The target is a TIR domain-containing protein from Bradyrhizobium septentrionale, and the sequence may cover only one of its domains.

Target sequence: MTGRAQNEDYVKSILKQRMKQSDAFGVVVGESTKYLHKFVRWEIELALELGLPMVISNLNNKAEMDPDRCPAILRDVCAIHVPFKKDAIKYVLENFPRALHTFSAEERAKGWRYYNRPEWYKSMGLYEFSNFRCH

Starting binder sequence: DEEDKKSKKLVKFIKALRKFAKKKNIKDFDFDELNPEDDDGDITAVLGAYNKKYNKKAIKVLEAMIDLLELDDEEFEEKLKNFDDDFDKIFN

This is the structural model for those sequences.
Amino acid sequence: MTGRAQNEDYVKSILKQRMKQSDAFGVVVGESTKYLHKFVRWEIELALELGLPMVISNLNNKAEMDPDRCPAILRDVCAIHVPFKKDAIKYVLENFPRALHTFSAEERAKGWRYYNRPEWYKSMGLYEFSNFRCH
Amino acid sequence: DEEDKKSKKLVKFIKALRKFAKKKNIKDFDFDELNPEDDDGDITAVLGAYNKKYNKKAIKVLEAMIDLLELDDEEFEEKLKNFDDDFDKIFN
């Protein structure tokens, strides 16, 4: 019934139910992304509440957190930031959730910079992916 | 400039994918999360992982999306006209 589409609690419950079945949560970050629309903000907040592995892909191909574009809610979370490239996104979506489960709570609390290190990619067996980062 | 073109192509792709998903009754793949509600070309897309039934197909959709965005404008528009046929192969 479309009459419930404007009920914020109902919309959030539907989004939460779908996210519980998800392996990861991905965000494409563009020029205006730091000014989140309300629905996108709710989706990010719910994904963080559920502890979903966060994969962030930059349209400008930066291989690290972009402080000019990344929404504040995503700057210090446990996430991996990748270029907007097919091989990078596919590899991370297939491998980051599994790799993240091997990290301690202390390691997960260190934020994005820890996970975007070349040593981290190497320890995960992501040698091919590290070549996308070289600048 | 190049990123602006990429963003506009992404919006068009998501709109086409939404129409395809509605036409095929694909209920476990919510493309509204990938569509910005503002038509001015601002883009934030939720890639969200899906239930196990569509997890592999979601990656193929992302691969096709990126391939299309790398085409020049003329090739992109031509491929977008054939969207339903191309994407039917992913879901069949």
């Amino acid at each position: 019934m479309t009459g419930r589409a404007q009920n914020e609690d109902y919309v959030k419950s539907i989004l939460k139910q779908r996210m519980k079945q998800s392996d990861a949560f991905g965000v494409v970050v563009g020029e205006s992304t730091k000014y989140l629309h309300k629905f996108v903000r709710w989706e990010i907040e719910l994904a963080l509440e559920l502890g979903l592995p966060m994969v962030i892909s930059n349209l400008n191909n930066k291989a690290e957190m972009d402080p000019d574009r990344c929404p504040a809610i995503l700057r210090d979370v446990c996430a991996i930031h990748v270029p907007f490239k097919k091989d990078a996104i596919k590899y991370v979506l297939e491998n980051f959730p599994r790799a993240l489960h091997t990290f301690s709570a202390e390691e997960r609390a260190k934020g994005w910079r820890y996970y975007n290190r070349p040593e981290w990619y190497k320890s995960m067996g992501l040698y091919e992916f590290s070549n996308f980062r070289c600048h | 400039d190049e990123e602006d073109k990429k963003s506009k192509k992404l919006v068009k792709f998501i709109k086409a994918l939404r129409k395809f998903a509605k036409k095929k009754n694909i209920k476990d793949f919510d493309f509204d999360e990938l569509n910005p509600e503002d038509d001015d070309g601002d883009i934030t897309a939720v890639l969200g992982a899906y239930n196990k039934k569509y997890n592999k197909k979601a990656i193929k959709v992302l691969e096709a999306m990126i391939d299309l965005l790398e085409l020049d404008d003329e090739e992109f528009e031509e491929k977008l006209k054939n969207f339903d046929d191309d994407f039917d192969k992913i879901f069949n």

All structures here are predicted, and each binding outcome is computed from them rather than measured.

## Variant 1: Phe29→Glu

Phe29, on the binder's first strand, only grazes target Arg18. With glutamate in its place, predicted binding is unchanged. Although its charge complements arginine, Glu29 finds no steady partner, which suggests that this position is peripheral. The starting design remains the current lead.

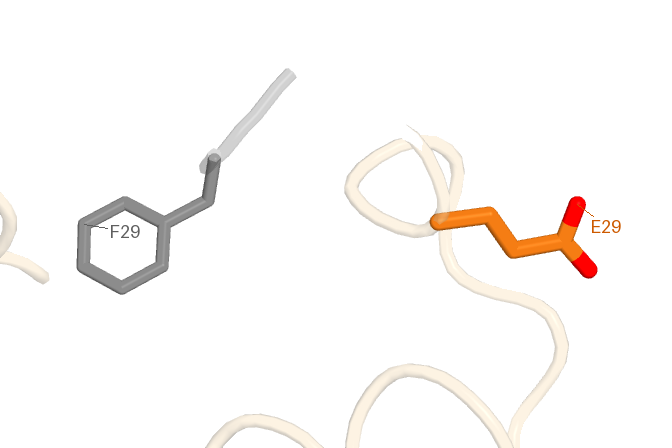
Phe29→Glu, with the old side chain in gray and the new one in orange; target residues, blue in the close-ups, are too distant to appear here. Throughout, dashed lines are the polar contacts of just the one model drawn; the description keeps to bonds found in a majority of the models.

## Variant 2: Thr44→Val + Glu63→Leu

On the binder's second strand, Thr44 hydrogen-bonds to target Thr33 and rests against Thr33 and Val40. Glu63, in the second helix, lies against target Lys86. The pair is predicted to be tolerated, without benefit, and is not kept. Valine preserves the packing but lacks the hydroxyl, and Leu63 still meets Lys86, so neither polar group appears essential.

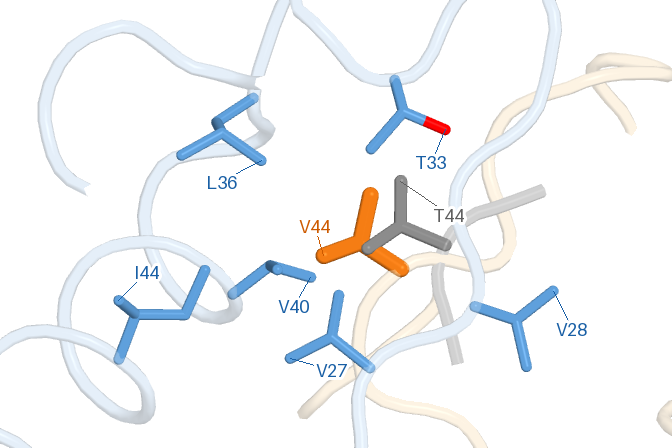
Thr44→Val among target Val28, Thr33, Leu36 and Val40.

## Variant 3: Glu33→Val + Lys52→Arg

Neither binder residue, Glu33 on the first strand or Lys52 in the loop after the second, has a steady target contact. This variant ranks higher and becomes the current lead. Val33 still touches nothing on the target, while the backbone of Arg52 hydrogen-bonds to target Asp23. A better-placed loop may be responsible, but a backbone bond does not require arginine, and the two mutations are not tested apart.

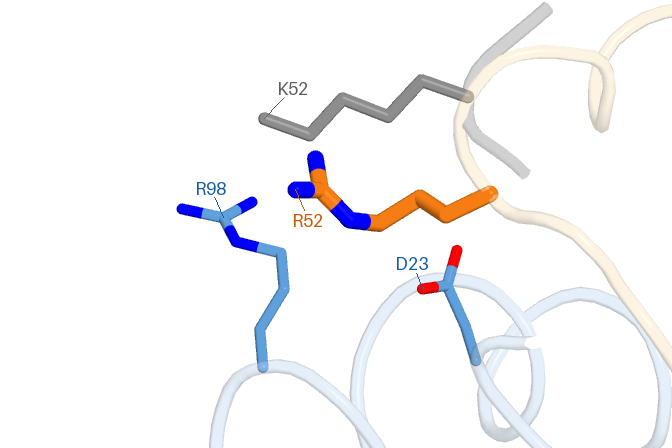
Lys52→Arg with target Asp23 and Arg98.

## Variant 4: Ala49→Trp + Glu63→Gln

Binder Ala49, on the second strand, brushes target Ser22 and Ala24. In the current lead, Glu63 sits against target Lys86 and forms a salt bridge with Lys90. Predicted binding is improved, and both mutations are carried forward.

Trp49 makes only light contact with target Ser22, Ala24 and Phe25. Gln63 lies along both lysines without a salt bridge, and binder Asn55 gains a hydrogen bond to target Asp23. The indole may fill space that alanine leaves empty, though these modest changes do not settle which mutation helps.

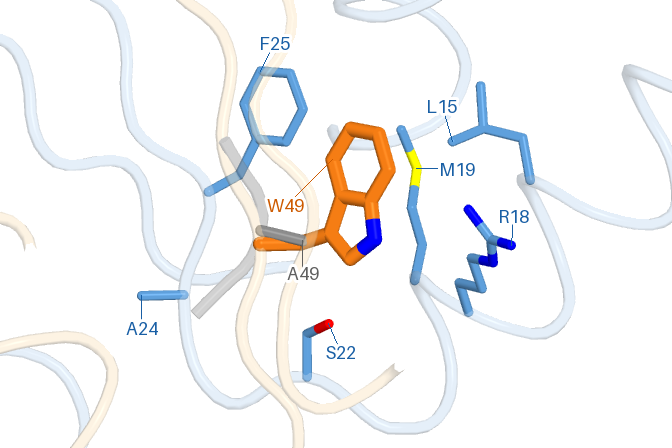
Ala49→Trp with target Leu15, Arg18, Met19, Ser22, Ala24 and Phe25.

## Variant 5: Asp4→Lys

Asp4, in the binder's first helix, sits close to the like charge of target Glu31. Reversing its charge leaves the ranking about where it was, and the current lead stands. Lys4 hardly reaches Glu31, and the original repulsion is probably too weak to matter.

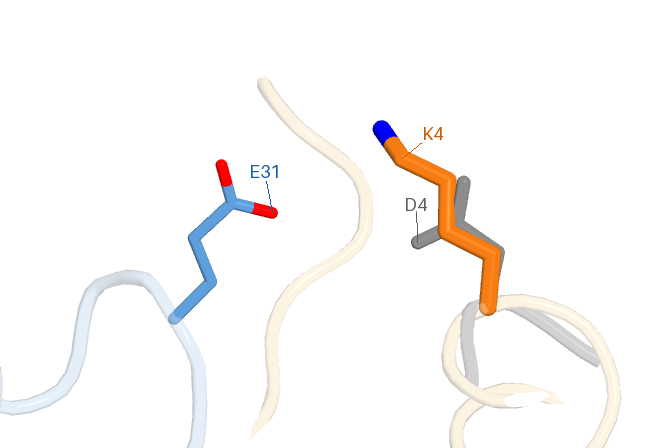
Asp4→Lys beside target Glu31.

## Variant 6: Lys6→Asn + Leu34→Ile

Lys6 extends from the binder's first helix onto target Leu59 and Phe84, while Leu34, on the first strand, touches target Val40. By the model, this variant is far less likely to bind, and it is discarded.

Ile34 still reaches Val40, but Asn6 has no steady contact. Elsewhere, binder Arg52 loses a salt bridge to target Asp23, and binder Ile59 leaves target Leu93. Asparagine plausibly lacks the long aliphatic stem needed to cover the hydrophobic patch, although the branched isoleucine could also disturb its strand.

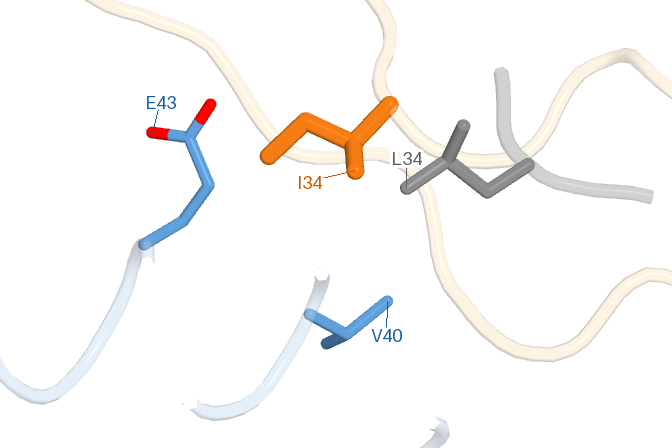
Leu34→Ile with target Val40 and Glu43.

## Variant 7: Glu3→Met + Thr44→His

Glu3, in the binder's first helix, lies on target Leu59 and Asn60 and forms a salt bridge with Arg69. Binder Thr44 now only skims target Val28, Ser32, Thr33 and Leu36. The variant ranks about level with the current lead and is not adopted. Met3 spreads over target Gly30, Glu31, Leu59 and Asn60, perhaps making up for the lost salt bridge with packing, while His44 stays in slight contact with Val28 and Thr33.

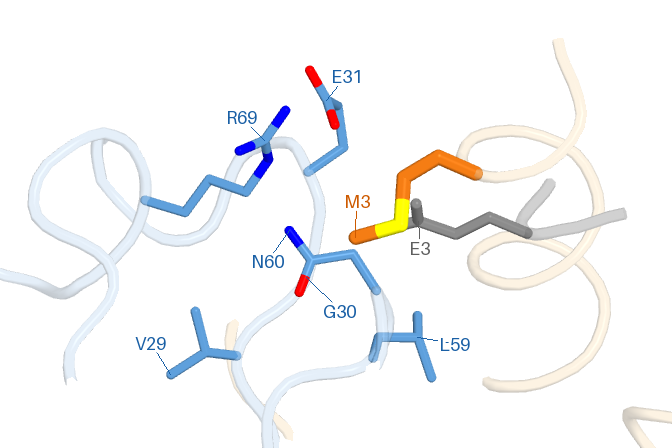
Glu3→Met with target Gly30, Glu31, Leu59, Asn60 and Arg69.

## Variant 8: Thr44→Tyr + Gln63→Lys

Binder Thr44 lightly touches the target around Thr33, and Gln63 rests on target Lys86 and Lys90. Together the mutations are predicted to be severely damaging, so neither is kept.

Tyr44 reaches target Val40, Lys63 retains only Lys86, and binder Ile59 loses target Leu93. Tyrosine may be too large for a site that accepts valine and histidine, or the binder's second helix may sit less well. The contacts do not explain so large a drop.

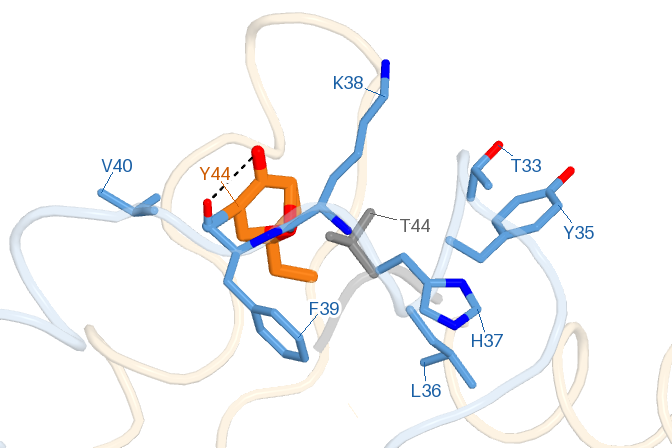
Thr44→Tyr with target Thr33, Tyr35, Leu36, Phe39 and Val40.

## Variant 9: Ile66→Ala + Asp67→Tyr

In the binder's second helix, Ile66 packs against target Phe84 and Lys86, and Asp67 forms a salt bridge with Lys86. Predicted binding is reduced, and the current lead is retained. Ala66 touches target Phe84, Lys85 and Lys86 but offers much less nonpolar surface, and Tyr67 has no steady partner. Thinner packing, the loss of a polar partner for Lys86, or both could account for the result.

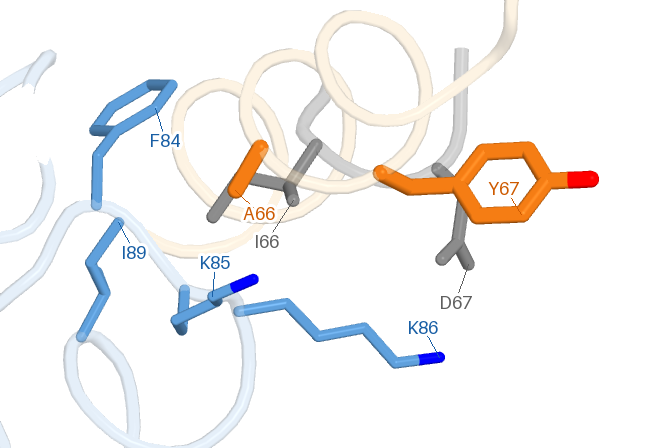
Ile66→Ala + Asp67→Tyr with target Phe84, Lys85, Lys86 and Ile89.

## Variant 10: Asp30→Tyr + Ile43→His

Asp30, on the binder's first strand, forms a salt bridge with target Arg18. Loop residue Ile43 grazes target Gly30, Thr33 and Leu59. The model finds this variant about as likely to bind as the current lead, which stays. Tyr30 settles on target Leu15 and His43 on Ser32, so the new packing may offset the missing ion pair.

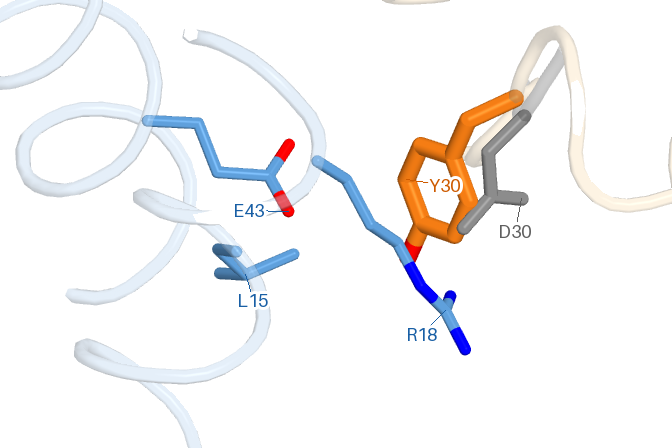
Asp30→Tyr with target Leu15, Arg18 and Glu43.

## Variant 11: Trp49→Lys

Binder Trp49 makes light contact with target Ser22, Ala24 and Phe25. The lysine variant ranks lower, and tryptophan is kept. Lys49 lies against target Arg18, Met19 and Ser22, bringing its positive charge close to the arginine, and the binder's second helix loses contacts with target Asp23, Lys90 and Leu93. This single mutation shows that position 49 matters to the prediction, probably because a broad, uncharged ring suits this partly hydrophobic site better than a flexible, charged chain.

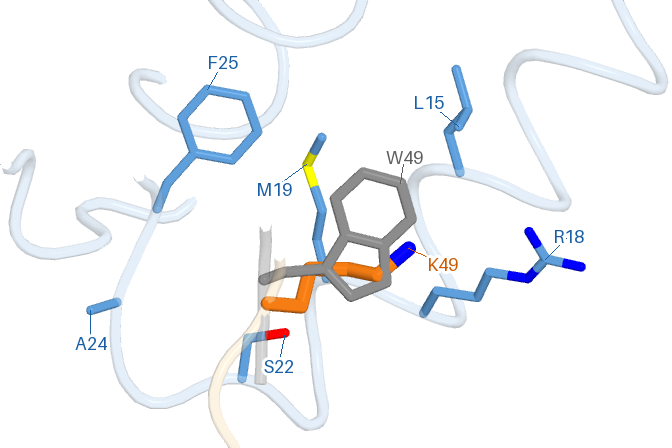
Trp49→Lys with target Leu15, Arg18, Met19, Ser22 and Phe25.

## Variant 12: Asp4→Tyr

The binder's Asp4, near the negative charge of target Glu31, is here replaced by an aromatic residue. Predicted binding is essentially unchanged, as is the current lead. Tyr4 makes no steady contact, again suggesting that the position contributes little.

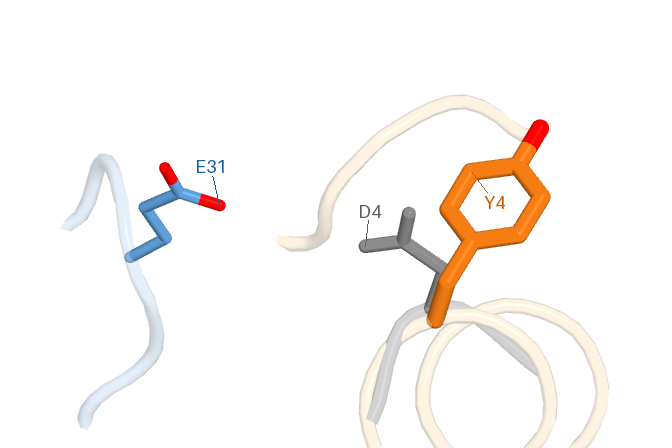
Asp4→Tyr near target Glu31.

## Variant 13: Trp49→Glu + Arg52→Lys

Binder Trp49 skims target Ser22, Ala24 and Phe25. In the current lead, Arg52 hydrogen-bonds to the backbone of target Lys20, Gln21 and Ser22, lies along residues 21 to 23, and forms a salt bridge with Asp23. The double mutation is predicted to be damaging and is dropped.

Glu49 gains a salt bridge to target Arg18 and touches Met19, while Lys52 merely rests on Asp23. Lysine keeps the charge but lacks the guanidinium group that can donate several hydrogen bonds at once. The new ion pair apparently cannot make up for losing that network, the indole, or both.

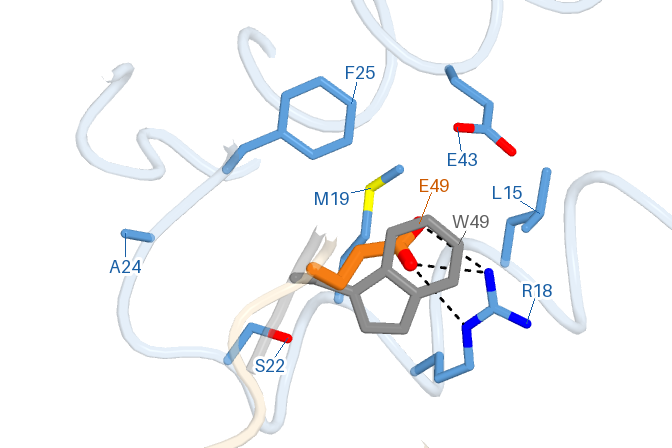
Trp49→Glu with target Leu15, Arg18, Met19, Phe25 and Glu43.

## Variant 14: Arg52→Ser + Gln63→Trp

Binder Arg52 grips the target from Lys20 to Asp23, and Gln63 contacts target Lys86 and Lys90. This variant is less likely to bind, by the model, and is set aside. Trp63 keeps both lysine contacts and adds target Ile89, but Ser52 scarcely reaches Asp23, and binder Ile59 loses target Lys90 and Leu93. The missing arginine network is a likely cause, though the bulky tryptophan may also displace its helix.

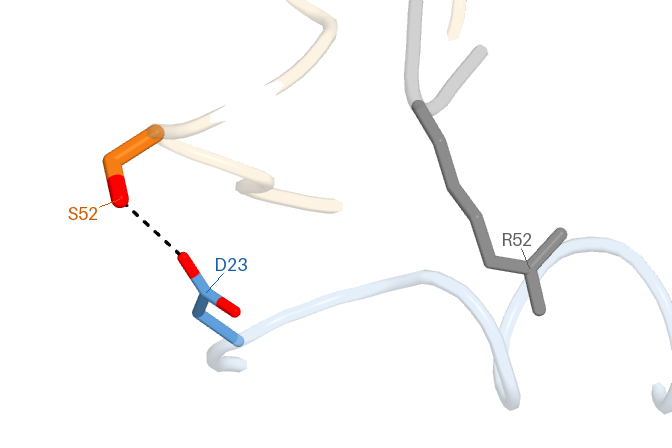
Arg52→Ser beside target Asp23.

## Variant 15: Ala45→Phe + Arg52→Phe

Ala45, on the binder's second strand, lightly touches target Val27 and Val28, while Arg52 makes its hydrogen bonds and salt bridge at target residues 20 to 23. The pair ranks below the current lead and is not kept. Phe45 adds no firm contact, and Phe52 lies on Asp23 with no side-chain hydrogen-bond donor. Each replacement of Arg52 comes with a second mutation, but the shared decline suggests that the guanidinium matters more than bulk or charge alone.

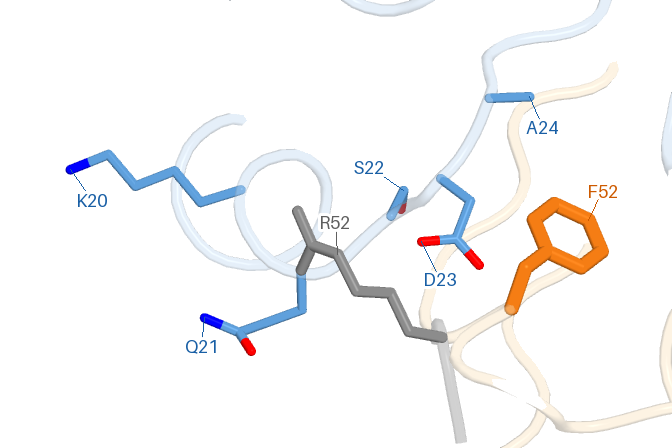
Arg52→Phe with target Lys20, Gln21, Ser22, Asp23 and Ala24.

## Variant 16: Tyr50→Arg + Asp67→Ser

Tyr50, on the binder's second strand, hydrogen-bonds through its backbone to target Ser22, and Asp67 pairs with target Lys86. These mutations are predicted to be tolerated, with no gain, so the current lead stands. Arg50 rests on target Gln21, near the like charge of Arg18, and Ser67 hydrogen-bonds to Lys86. A neutral polar partner therefore seems sufficient for that lysine.

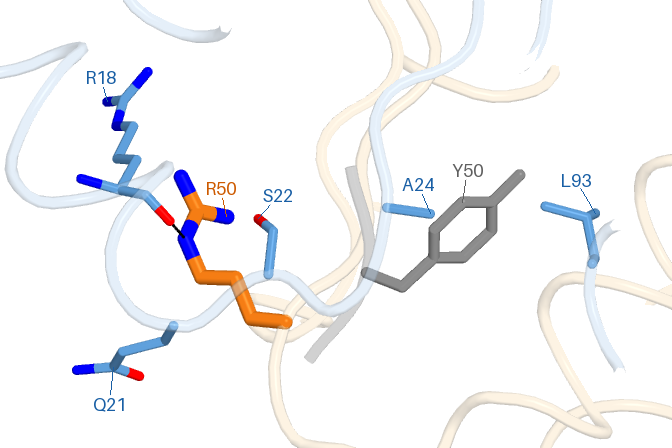
Tyr50→Arg with target Arg18, Gln21, Ser22, Ala24 and Leu93.

## Variant 17: Asn55→Lys

Asn55, early in the binder's second helix, hydrogen-bonds to target Asp23. Lysine here is predicted to be advantageous, and the variant becomes the current lead.

Lys55 lies against Asp23, forms a salt bridge with it and hydrogen-bonds to the backbone of target Leu93. Binder Tyr50 also engages Asp23, and Trp49 reaches target Glu43, while the salt bridges from binder Asp30 and Arg52 are lost. The longer, charged side chain probably helps by linking two segments of the target, taking over from Arg52 as the ionic partner of Asp23.

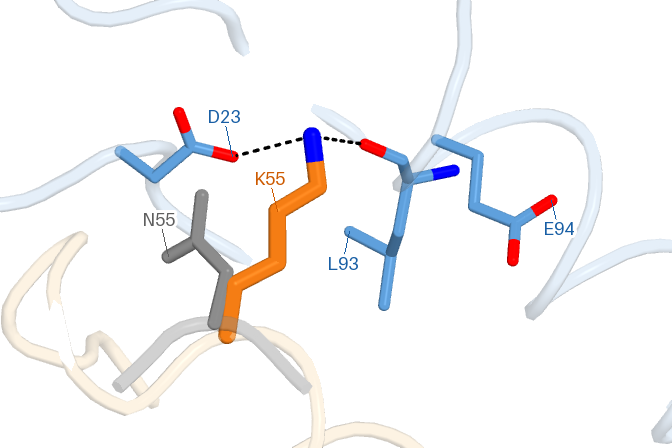
Asn55→Lys with target Asp23, Leu93 and Glu94.

## Variant 18: Asp4→Arg + Gln63→Arg

Binder Asp4 remains near target Glu31, and Gln63 lies along target Lys86 and Lys90. The ranking hardly moves, and neither mutation is adopted. Arg4 only brushes Glu31. Arg63 keeps both lysine contacts, hydrogen-bonds to the Lys86 backbone and forms a salt bridge with target Asp87, gains that may be cancelled by the nearby charge of Lys86. Positive charge at position 63 is thus unlikely, by itself, to explain variant 8.

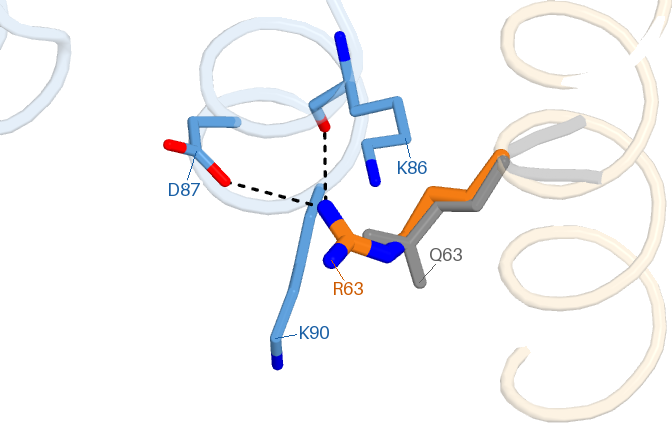
Gln63→Arg with target Lys86, Asp87 and Lys90.

## Final design

The best design overall is variant 17, which carries Glu33→Val + Ala49→Trp + Lys52→Arg + Asn55→Lys + Glu63→Gln. It ranks far higher than the starting design, and its interface is predicted with confidence.

Final binder sequence: DEEDKKSKKLVKFIKALRKFAKKKNIKDFDFDVLNPEDDDGDITAVLGWYNRKYKKKAIKVLQAMIDLLELDDEEFEEKLKNFDDDFDKIFN

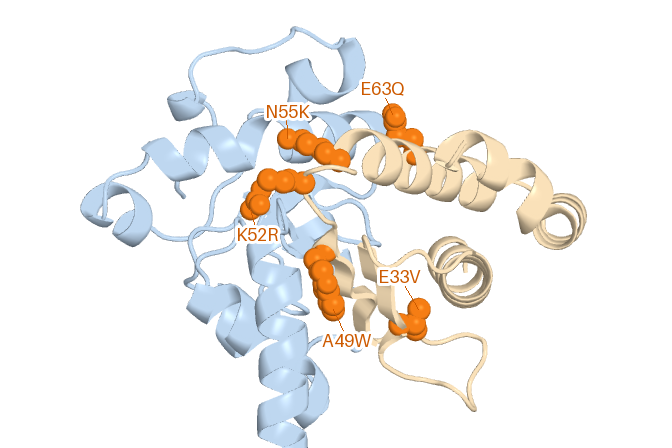
The final complex, with the target in pale blue, the binder in pale orange and side chains that differ from the start as orange spheres.

## What the target wants from a binder

The predictions favor a binder strand that pairs with the target's own, here through backbone hydrogen bonds from binder Val46 and Gly48 to target Val28 and Gly26. Hydrophobic side chains flank this pairing. Binder Leu47 covers target Phe25, Val27, Val40 and Ile44, and Trp49 ends up against target Leu15, Met19, Ser22, Phe25 and Glu43. Of these positions only 49 is varied, and tryptophan fares better there than lysine.

Target residues 20 to 23 call for long, basic hydrogen-bond donors: arginine at binder position 52 for the backbone, and lysine at 55 to link Asp23 with Leu93.

Along the binder's second helix, the modelled interface uses nonpolar side chains at 59, 65, 66 and 69 against target Phe84, Ile89, Leu93 and the neighboring lysine stems, with a polar group at 67 for Lys86. In the first helix, a long side chain at 6 appears useful for covering target Leu59 and Phe84.

The predictions argue against lysine at binder position 49 and, from paired mutations only, against glutamate at 49, replacing Arg52, shortening Lys6 or Ile66, and combining Tyr44 with Lys63 or Ala66 with Tyr67. The substitutions tried at 3, 4, 29, 30 and 43 make little difference. A salt bridge alone is a poor guide on this target, since several come or go with no matching change in predicted binding.